# Side-chain swaps in a minibinder against a Penicillium serine hydrolase domain

This site on a serine hydrolase domain-containing protein from Penicillium posed a problem of mixed chemistry. It was built almost entirely from loops, with hydrophobic side chains lying among polar ones and exposed backbone. A binder had to cover the greasy groups without leaving their polar neighbours buried and unpaired.

Target sequence: MPSNTTYQSAGSPGPKILMLHGNGQSGQMLQCKTEFLMPQVRDTVIKALQQDPGTPPIEKVEFHYPSSKLPTKLDQHPEEINHMWTWARGSNTDEPALGIEKSVNDIFRYLDENGPFLGIMGFSMGATTAAIVASLLEKRHSIHNFKFNTNHPPLKFVVAVCGFALGHPLYHNLYNPKIETPIFLAIASIDVMVAESESLRLRDSSTNTTLYFFEGTHNVPRDGVFLNSLTRFIEDVLNIEDREEDWEDYGEY

Starting minibinder, 67 residues: SRDRELFDELMPALKRIEAYFKKKGSTPEEIRNILREQFQQYVINHGFSNDSFKELLAELEEYASGI

Backbone model:
Amino acid sequence: MPSNTTYQSAGSPGPKILMLHGNGQSGQMLQCKTEFLMPQVRDTVIKALQQDPGTPPIEKVEFHYPSSKLPTKLDQHPEEINHMWTWARGSNTDEPALGIEKSVNDIFRYLDENGPFLGIMGFSMGATTAAIVASLLEKRHSIHNFKFNTNHPPLKFVVAVCGFALGHPLYHNLYNPKIETPIFLAIASIDVMVAESESLRLRDSSTNTTLYFFEGTHNVPRDGVFLNSLTRFIEDVLNIEDREEDWEDYGEY
Amino acid sequence: SRDRELFDELMPALKRIEAYFKKKGSTPEEIRNILREQFQQYVINHGFSNDSFKELLAELEEYASGI
Repeated sequence: MPSNTTYQSAGSPGPKILMLHGNGQSGQMLQCKTEFLMPQVRDTVIKALQQDPGTPPIEKVEFHYPSSKLPTKLDQHPEEINHMWTWARGSNTDEPALGIEKSVNDIFRYLDENGPFLGIMGFSMGATTAAIVASLLEKRHSIHNFKFNTNHPPLKFVVAVCGFALGHPLYHNLYNPKIETPIFLAIASIDVMVAESESLRLRDSSTNTTLYFFEGTHNVPRDGVFLNSLTRFIEDVLNIEDREEDWEDYGEY
Repeated sequence: SRDRELFDELMPALKRIEAYFKKKGSTPEEIRNILREQFQQYVINHGFSNDSFKELLAELEEYASGI
């Protein structure tokens, strides 16, 4: 299949994970940064979902890497710069995240057209956006300027690499009540983009956070300890969800 | 300027990154590349003007040449 071919999921029971890039990046850039993780993540998801006897075979897990439609700079010249995108403009987490409502609406449309997705993994601003989407999907109603316009079920998990919570009062009701969707939150020791307090704000906005502190900079960790911690989180979340839900009903269209 | 103030706030963090990777045994060139990459992300995140980016990158390169 060419990389640009639209995957049609009609009648497909296969599990899917959505990947959200960081500020000034693209889906392709995130794919390059995370592809080494995907074999073990795939195997973990298949094993967890396959534990129920009678479940149809799961042969693949899809990872979707859409790019945002919001350019990082308004006056960017397309021919001189690789397309650089963001889910929201703004450099201070205590100021409004400009464009975030439209980005979330675009993500809702993507979820409806390509879903259902088990979870979302995001980096930096993509991680923050993933947590916002999880909040809206579990709360099932519009909040402030966020229109709840999707049929997608709540996510099973969020992976937030170098993520944070928005600090402006406008976003209070995204985080109150606290997010119940399980979140794996990875925090870098020397993060020049996201202060630890801003990441811990996301922890404090959730009832179910698995913290992973790593020695490094603002990036996706590449070491085996990270990968094993991440896949253990995914396994634990999916095994608990399987015992509480009948996945056979979830997977049938 | 706004961009100058942001750069002055960033430099202590870049020095901490330098010290960390020196302790880990990274080569000077590896450290310079890490500092450039983190600076570039910071510039994009804060929307520096092109003139500020060129000026402050040159200042970072001058600092990094002494690593």

The structures and the effects on binding all came from computation, and none was measured.

In the starting model, the binder's first helix laid Leu10, Ile17, Tyr20 and Phe21 across the target's Ile190, Val192, Glu215 and Thr217. Its second helix reached the target's Asn23, Met84, Ser91, Met193, Thr217 and His218. Each trial made one swap in the running best and was compared with it.

1. N45K left predicted binding about the same and was not kept. On the second helix, the binder's Asn45 had hydrogen-bonded to the target's Asn23 and leaned against Met193. Lysine stayed against Met193 and bonded to its backbone instead, so one polar link may simply have paid for the other.

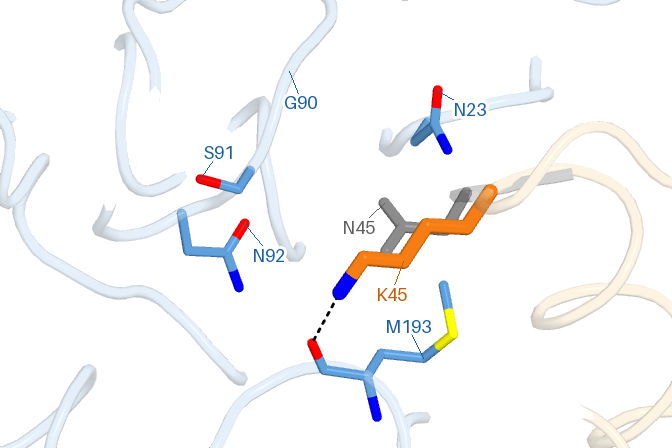
N45K beside the target's Asn23, Gly90, Ser91, Asn92 and Met193, with the old side chain gray, the new one orange and target residues blue. Here and below, any dashes link polar atoms that lie close in one sampled model; a bond that most other predictions lack is treated as absent in the text.

2. I44W scored level with the starting design, which remained the running best. This second-helix isoleucine had touched the target's Met84, and the larger indole reached Gly24 and Met29 as well. The binder also shifted: Ala13 and Ile17 replaced Leu10 against the target's Val192, Tyr20 traded contact with the target's Glu215 for a hydrogen bond to Ser189, and Gln41 left the target's Met193. Gains and losses apparently cancelled.

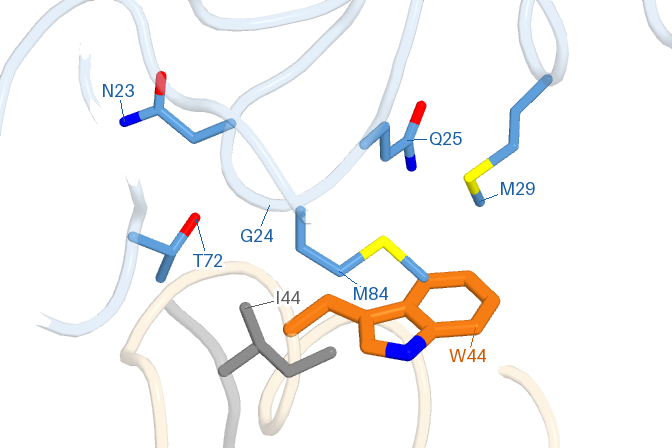
I44W with the target's Asn23, Gly24, Gln25, Met29, Thr72 and Met84.

3. F21W was predicted to impair binding and was dropped. Phe21, on the binder's first helix, had rested on the target's Thr217, whereas tryptophan met Gly216. The bulkier ring probably could not take the same seat, and glycine offered little surface in exchange.

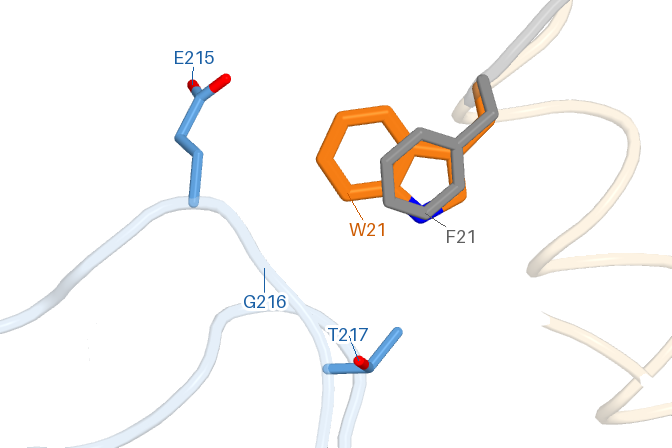
F21W with the target's Glu215, Gly216 and Thr217.

4. I44N had a neutral predicted effect and was set aside. Asparagine gave up the target's Met84 to lie against Gly24 and hydrogen-bond to its backbone. With aliphatic, aromatic and amide side chains faring alike, binder position 44 looked permissive.

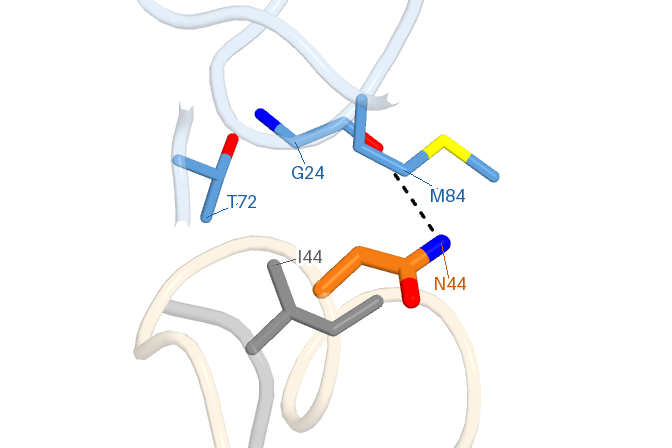
I44N near the target's Gly24, Thr72 and Met84.

5. E37D was predicted to improve binding and became the running best. Glu37, on the binder's second helix, had lacked a consistent partner, but aspartate hydrogen-bonded to the target's Asn219. The binder's Lys24 also gained a salt bridge with the target's Glu215. Since the charge was unchanged, the likely cause was geometry, with a chain shorter by one methylene holding the carboxylate where the amide could meet it.

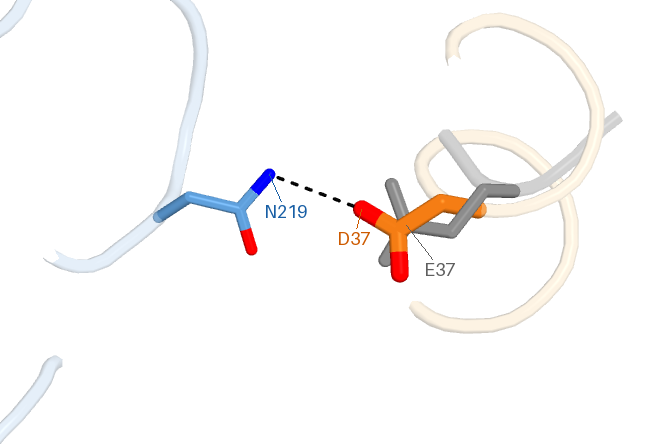
E37D with the target's Asn219.

6. V43A scored above the running best and was carried forward. Neither valine nor alanine at this second-helix position made lasting contact with the target, so the contacts did not explain the gain. Alanine's greater preference for helices was one possible reason.

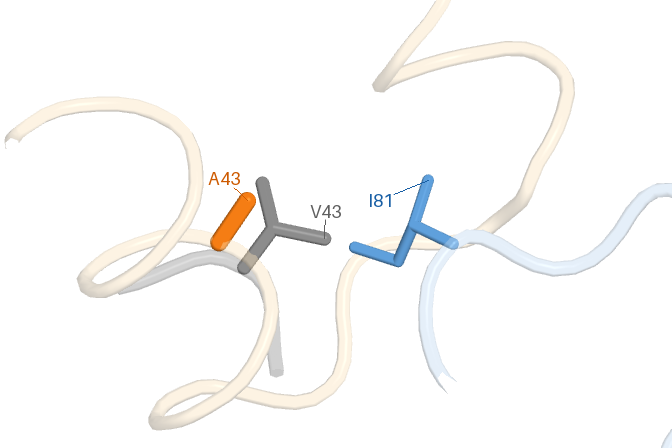
V43A with the target's Ile81.

7. N45K, now on the E37D + V43A background, made no appreciable difference to predicted binding and was not adopted. Here the binder's Asn45 had held only its hydrogen bond to the target's Asn23. Lysine replaced that with a bond to the backbone of Met193 and contact with the same residue, seemingly another even trade.

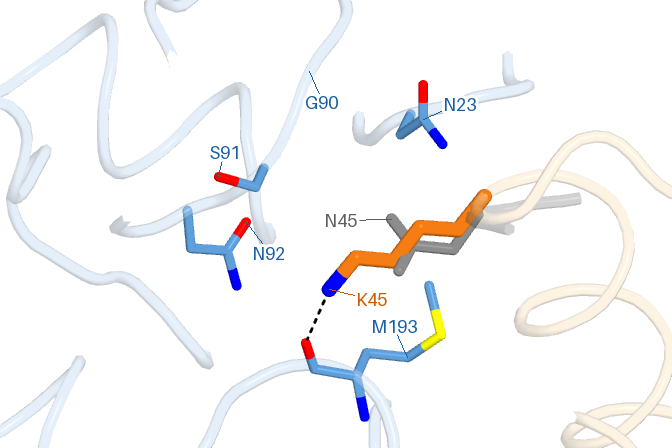
N45K among the target's Asn23, Gly90, Ser91, Asn92 and Met193.

8. Q41S gave a poorer predicted binder and was discarded. From the second helix, Gln41 had both touched the target's Met193 and hydrogen-bonded to the backbone of His218. Serine kept Met193 but was presumably too short for the bond. The binder's Asp37 also lost the target's Asn219, and Gln38 lost His218, while Asn45 regained contact with the target's Met193.

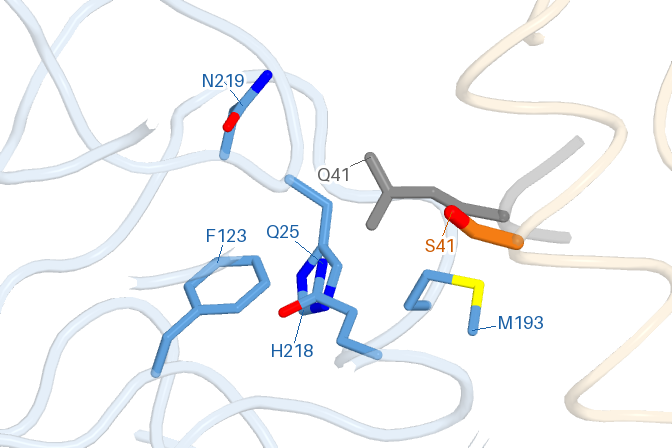
Q41S with the target's Gln25, Phe123, Met193, His218 and Asn219.

9. I17D scored far below the running best and was rejected. Ile17, on the binder's first helix, had nestled against the target's Ile190 and Thr217. Aspartate only grazed those residues and Val192, and the binder's Gln38 came away from the target's Thr217 and His218. A carboxylate on this largely nonpolar patch probably sacrificed hydrophobic burial and added the cost of stripping water from a charge.

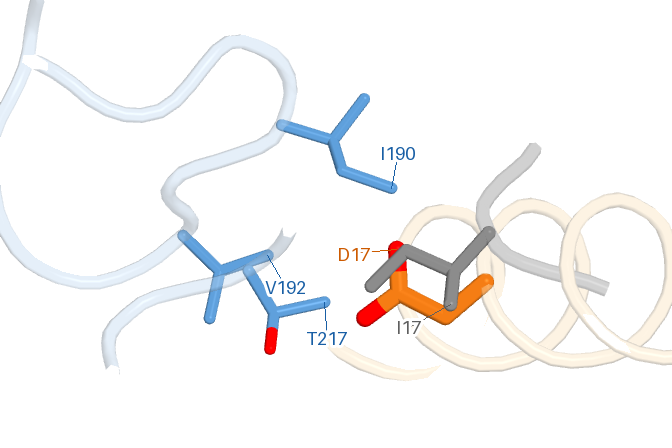
I17D with the target's Ile190, Val192 and Thr217.

10. H46Q was about as likely to bind as the running best, by the model, and was not retained. The binder's His46, at the end of the second helix, had lain against the target's Ser91, which glutamine merely brushed. That contact seemed to contribute little.

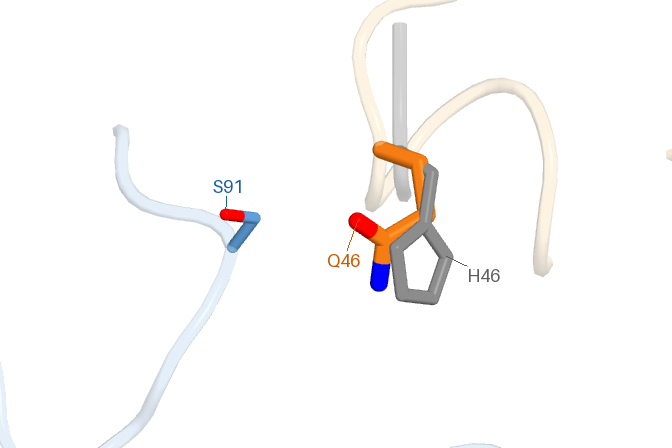
H46Q beside the target's Ser91.

11. Y20V made a better predicted binder and took over as the running best. The first-helix tyrosine had contacted the target's Ile190 and Glu215, and valine kept only Ile190. Meanwhile the binder's Lys24 gained a hydrogen bond to the Glu215 backbone, and its Asn45 settled against the target's Ser91 and Met193. Removing the ring may have let Lys24 approach while preserving the hydrophobic contact.

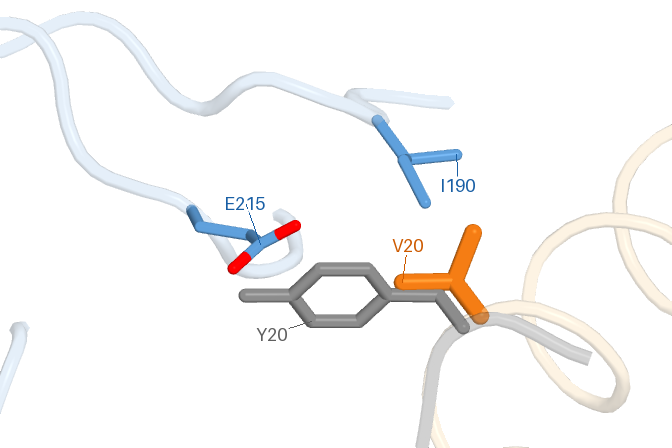
Y20V with the target's Ile190 and Glu215.

12. Q41T had a negative predicted effect, so glutamine stayed. Like serine, threonine touched the target's Met193 but missed the His218 backbone. The binder's Asp37, Gln38 and Asn45 lost their respective contacts with the target's Asn219, His218 and Ser91. A short hydroxyl side chain, even with an added methyl, apparently could not replace the long amide.

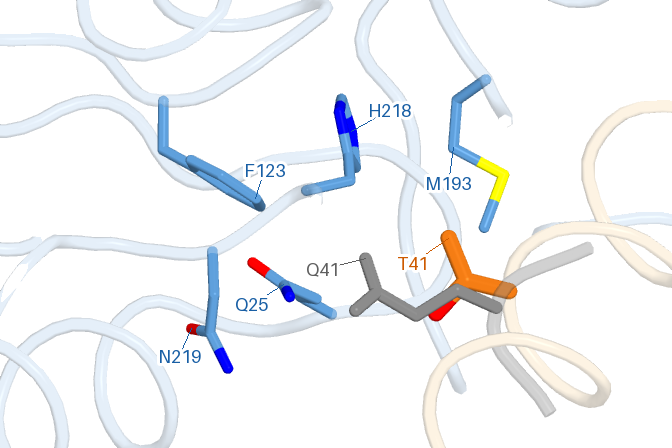
Q41T with the target's Gln25, Phe123, Met193, His218 and Asn219.

13. N45K, with Val20 now present, scored on a par with the running best, which stood. Lysine exchanged the target's Asn23 and Ser91 for the Met193 backbone bond, still lying against Met193. Elsewhere the binder's Arg16 met the target's Ile190, Phe21 reached Gly216, and Tyr42 moved from Met193 to Val192, all without net predicted benefit.

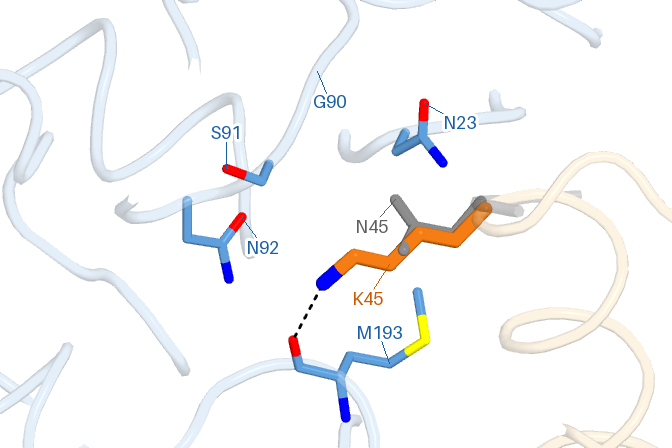
N45K near the target's Asn23, Gly90, Ser91, Asn92 and Met193.

14. Y42F left predicted binding essentially unchanged and was not taken forward. Either ring at this second-helix position lay against the target's Met193, a common pairing of an aromatic with methionine. The hydroxyl therefore appeared dispensable.

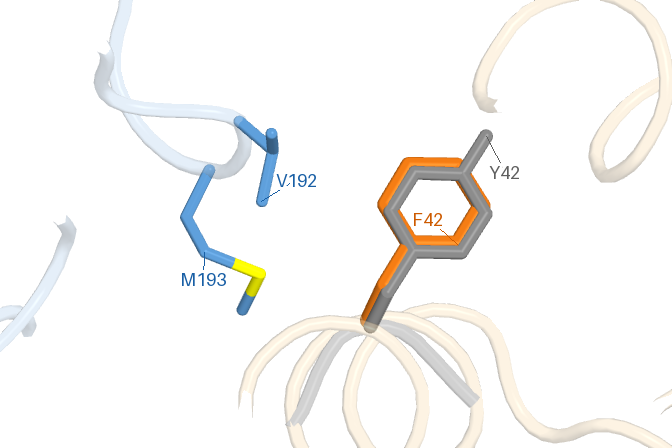
Y42F with the target's Val192 and Met193.

15. R32K was neutral in the model, and arginine was kept. Neither side chain at this second-helix position engaged the target consistently, and the swap conserved the positive charge, so the interface probably had little to respond to.

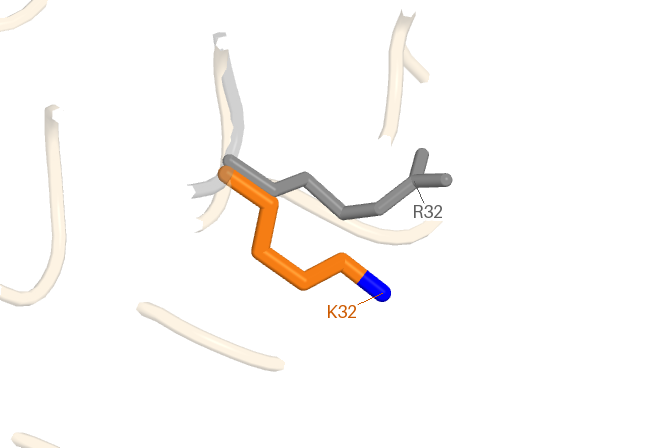
R32K, with no target residue near enough to be drawn.

16. D37A was less likely to bind, by the model, and was dropped. Alanine lost the hydrogen bond to the target's Asn219 and found no other partner. The binder's Gln41 also lost its bond to the target's His218 backbone, Gln38 no longer leaned on His218, and Asn45 left the target's Ser91. Swaps at binder positions 37 and 41 had now each broken the other's bond, suggesting mutual support.

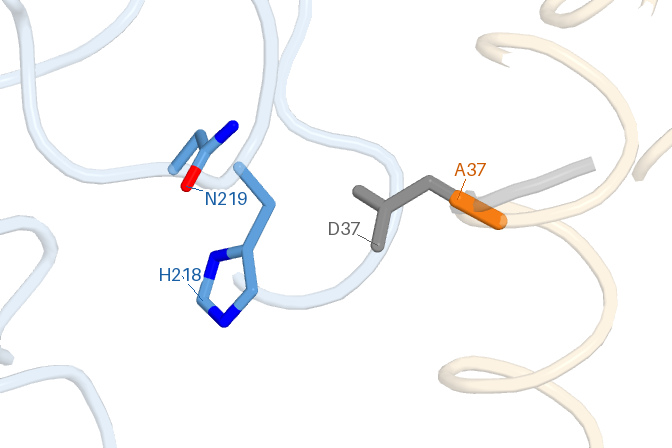
D37A with the target's His218 and Asn219.

17. Q41S, this time in the design carrying Val20, scored below the running best and was not kept. Serine again held the target's Met193 but lost the His218 backbone bond. No other contacts were lost this time, which strengthened the inference that this bond mattered in itself.

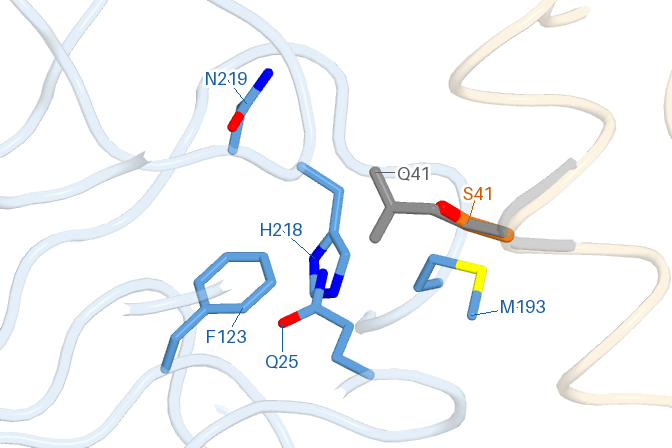
Q41S among the target's Gln25, Phe123, Met193, His218 and Asn219.

The best design overall carried Y20V + E37D + V43A. It was a far better predicted binder than the start, and its interface was modelled with confidence.

Final sequence: SRDRELFDELMPALKRIEAVFKKKGSTPEEIRNILRDQFQQYAINHGFSNDSFKELLAELEEYASGI

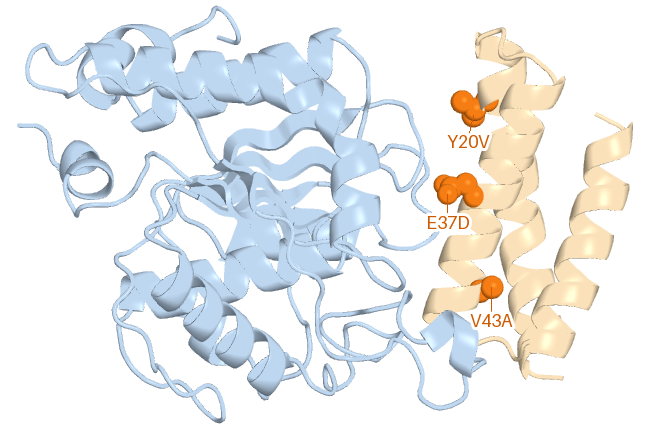
The whole final complex, with the target pale blue, the binder pale orange and the side chains changed by Y20V + E37D + V43A as orange spheres.

The predictions favored a binder that met this target with a hydrophobic first helix and well-placed polar groups on the second. On the first helix, that meant a nonpolar Ile17 against the target's Ile190 and Thr217, phenylalanine over tryptophan at 21, and compact valine over tyrosine at 20, with Lys24 reaching the target's Glu215. On the second, length seemed decisive: short Asp37 suited the target's Asn219, and long Gln41 suited the His218 backbone, which the binder's Gln38 also bonded in the final model. Alanine was preferred to valine at 43, for reasons the contacts did not reveal.

The model tolerated the swaps tried at binder positions 32, 42, 44, 45 and 46, and extra contacts alone did not guarantee a gain. It argued against a larger ring at 21, losing the carboxylate at 37, short hydroxyl side chains at 41 and, most strongly, an aspartate in the hydrophobic seat at 17.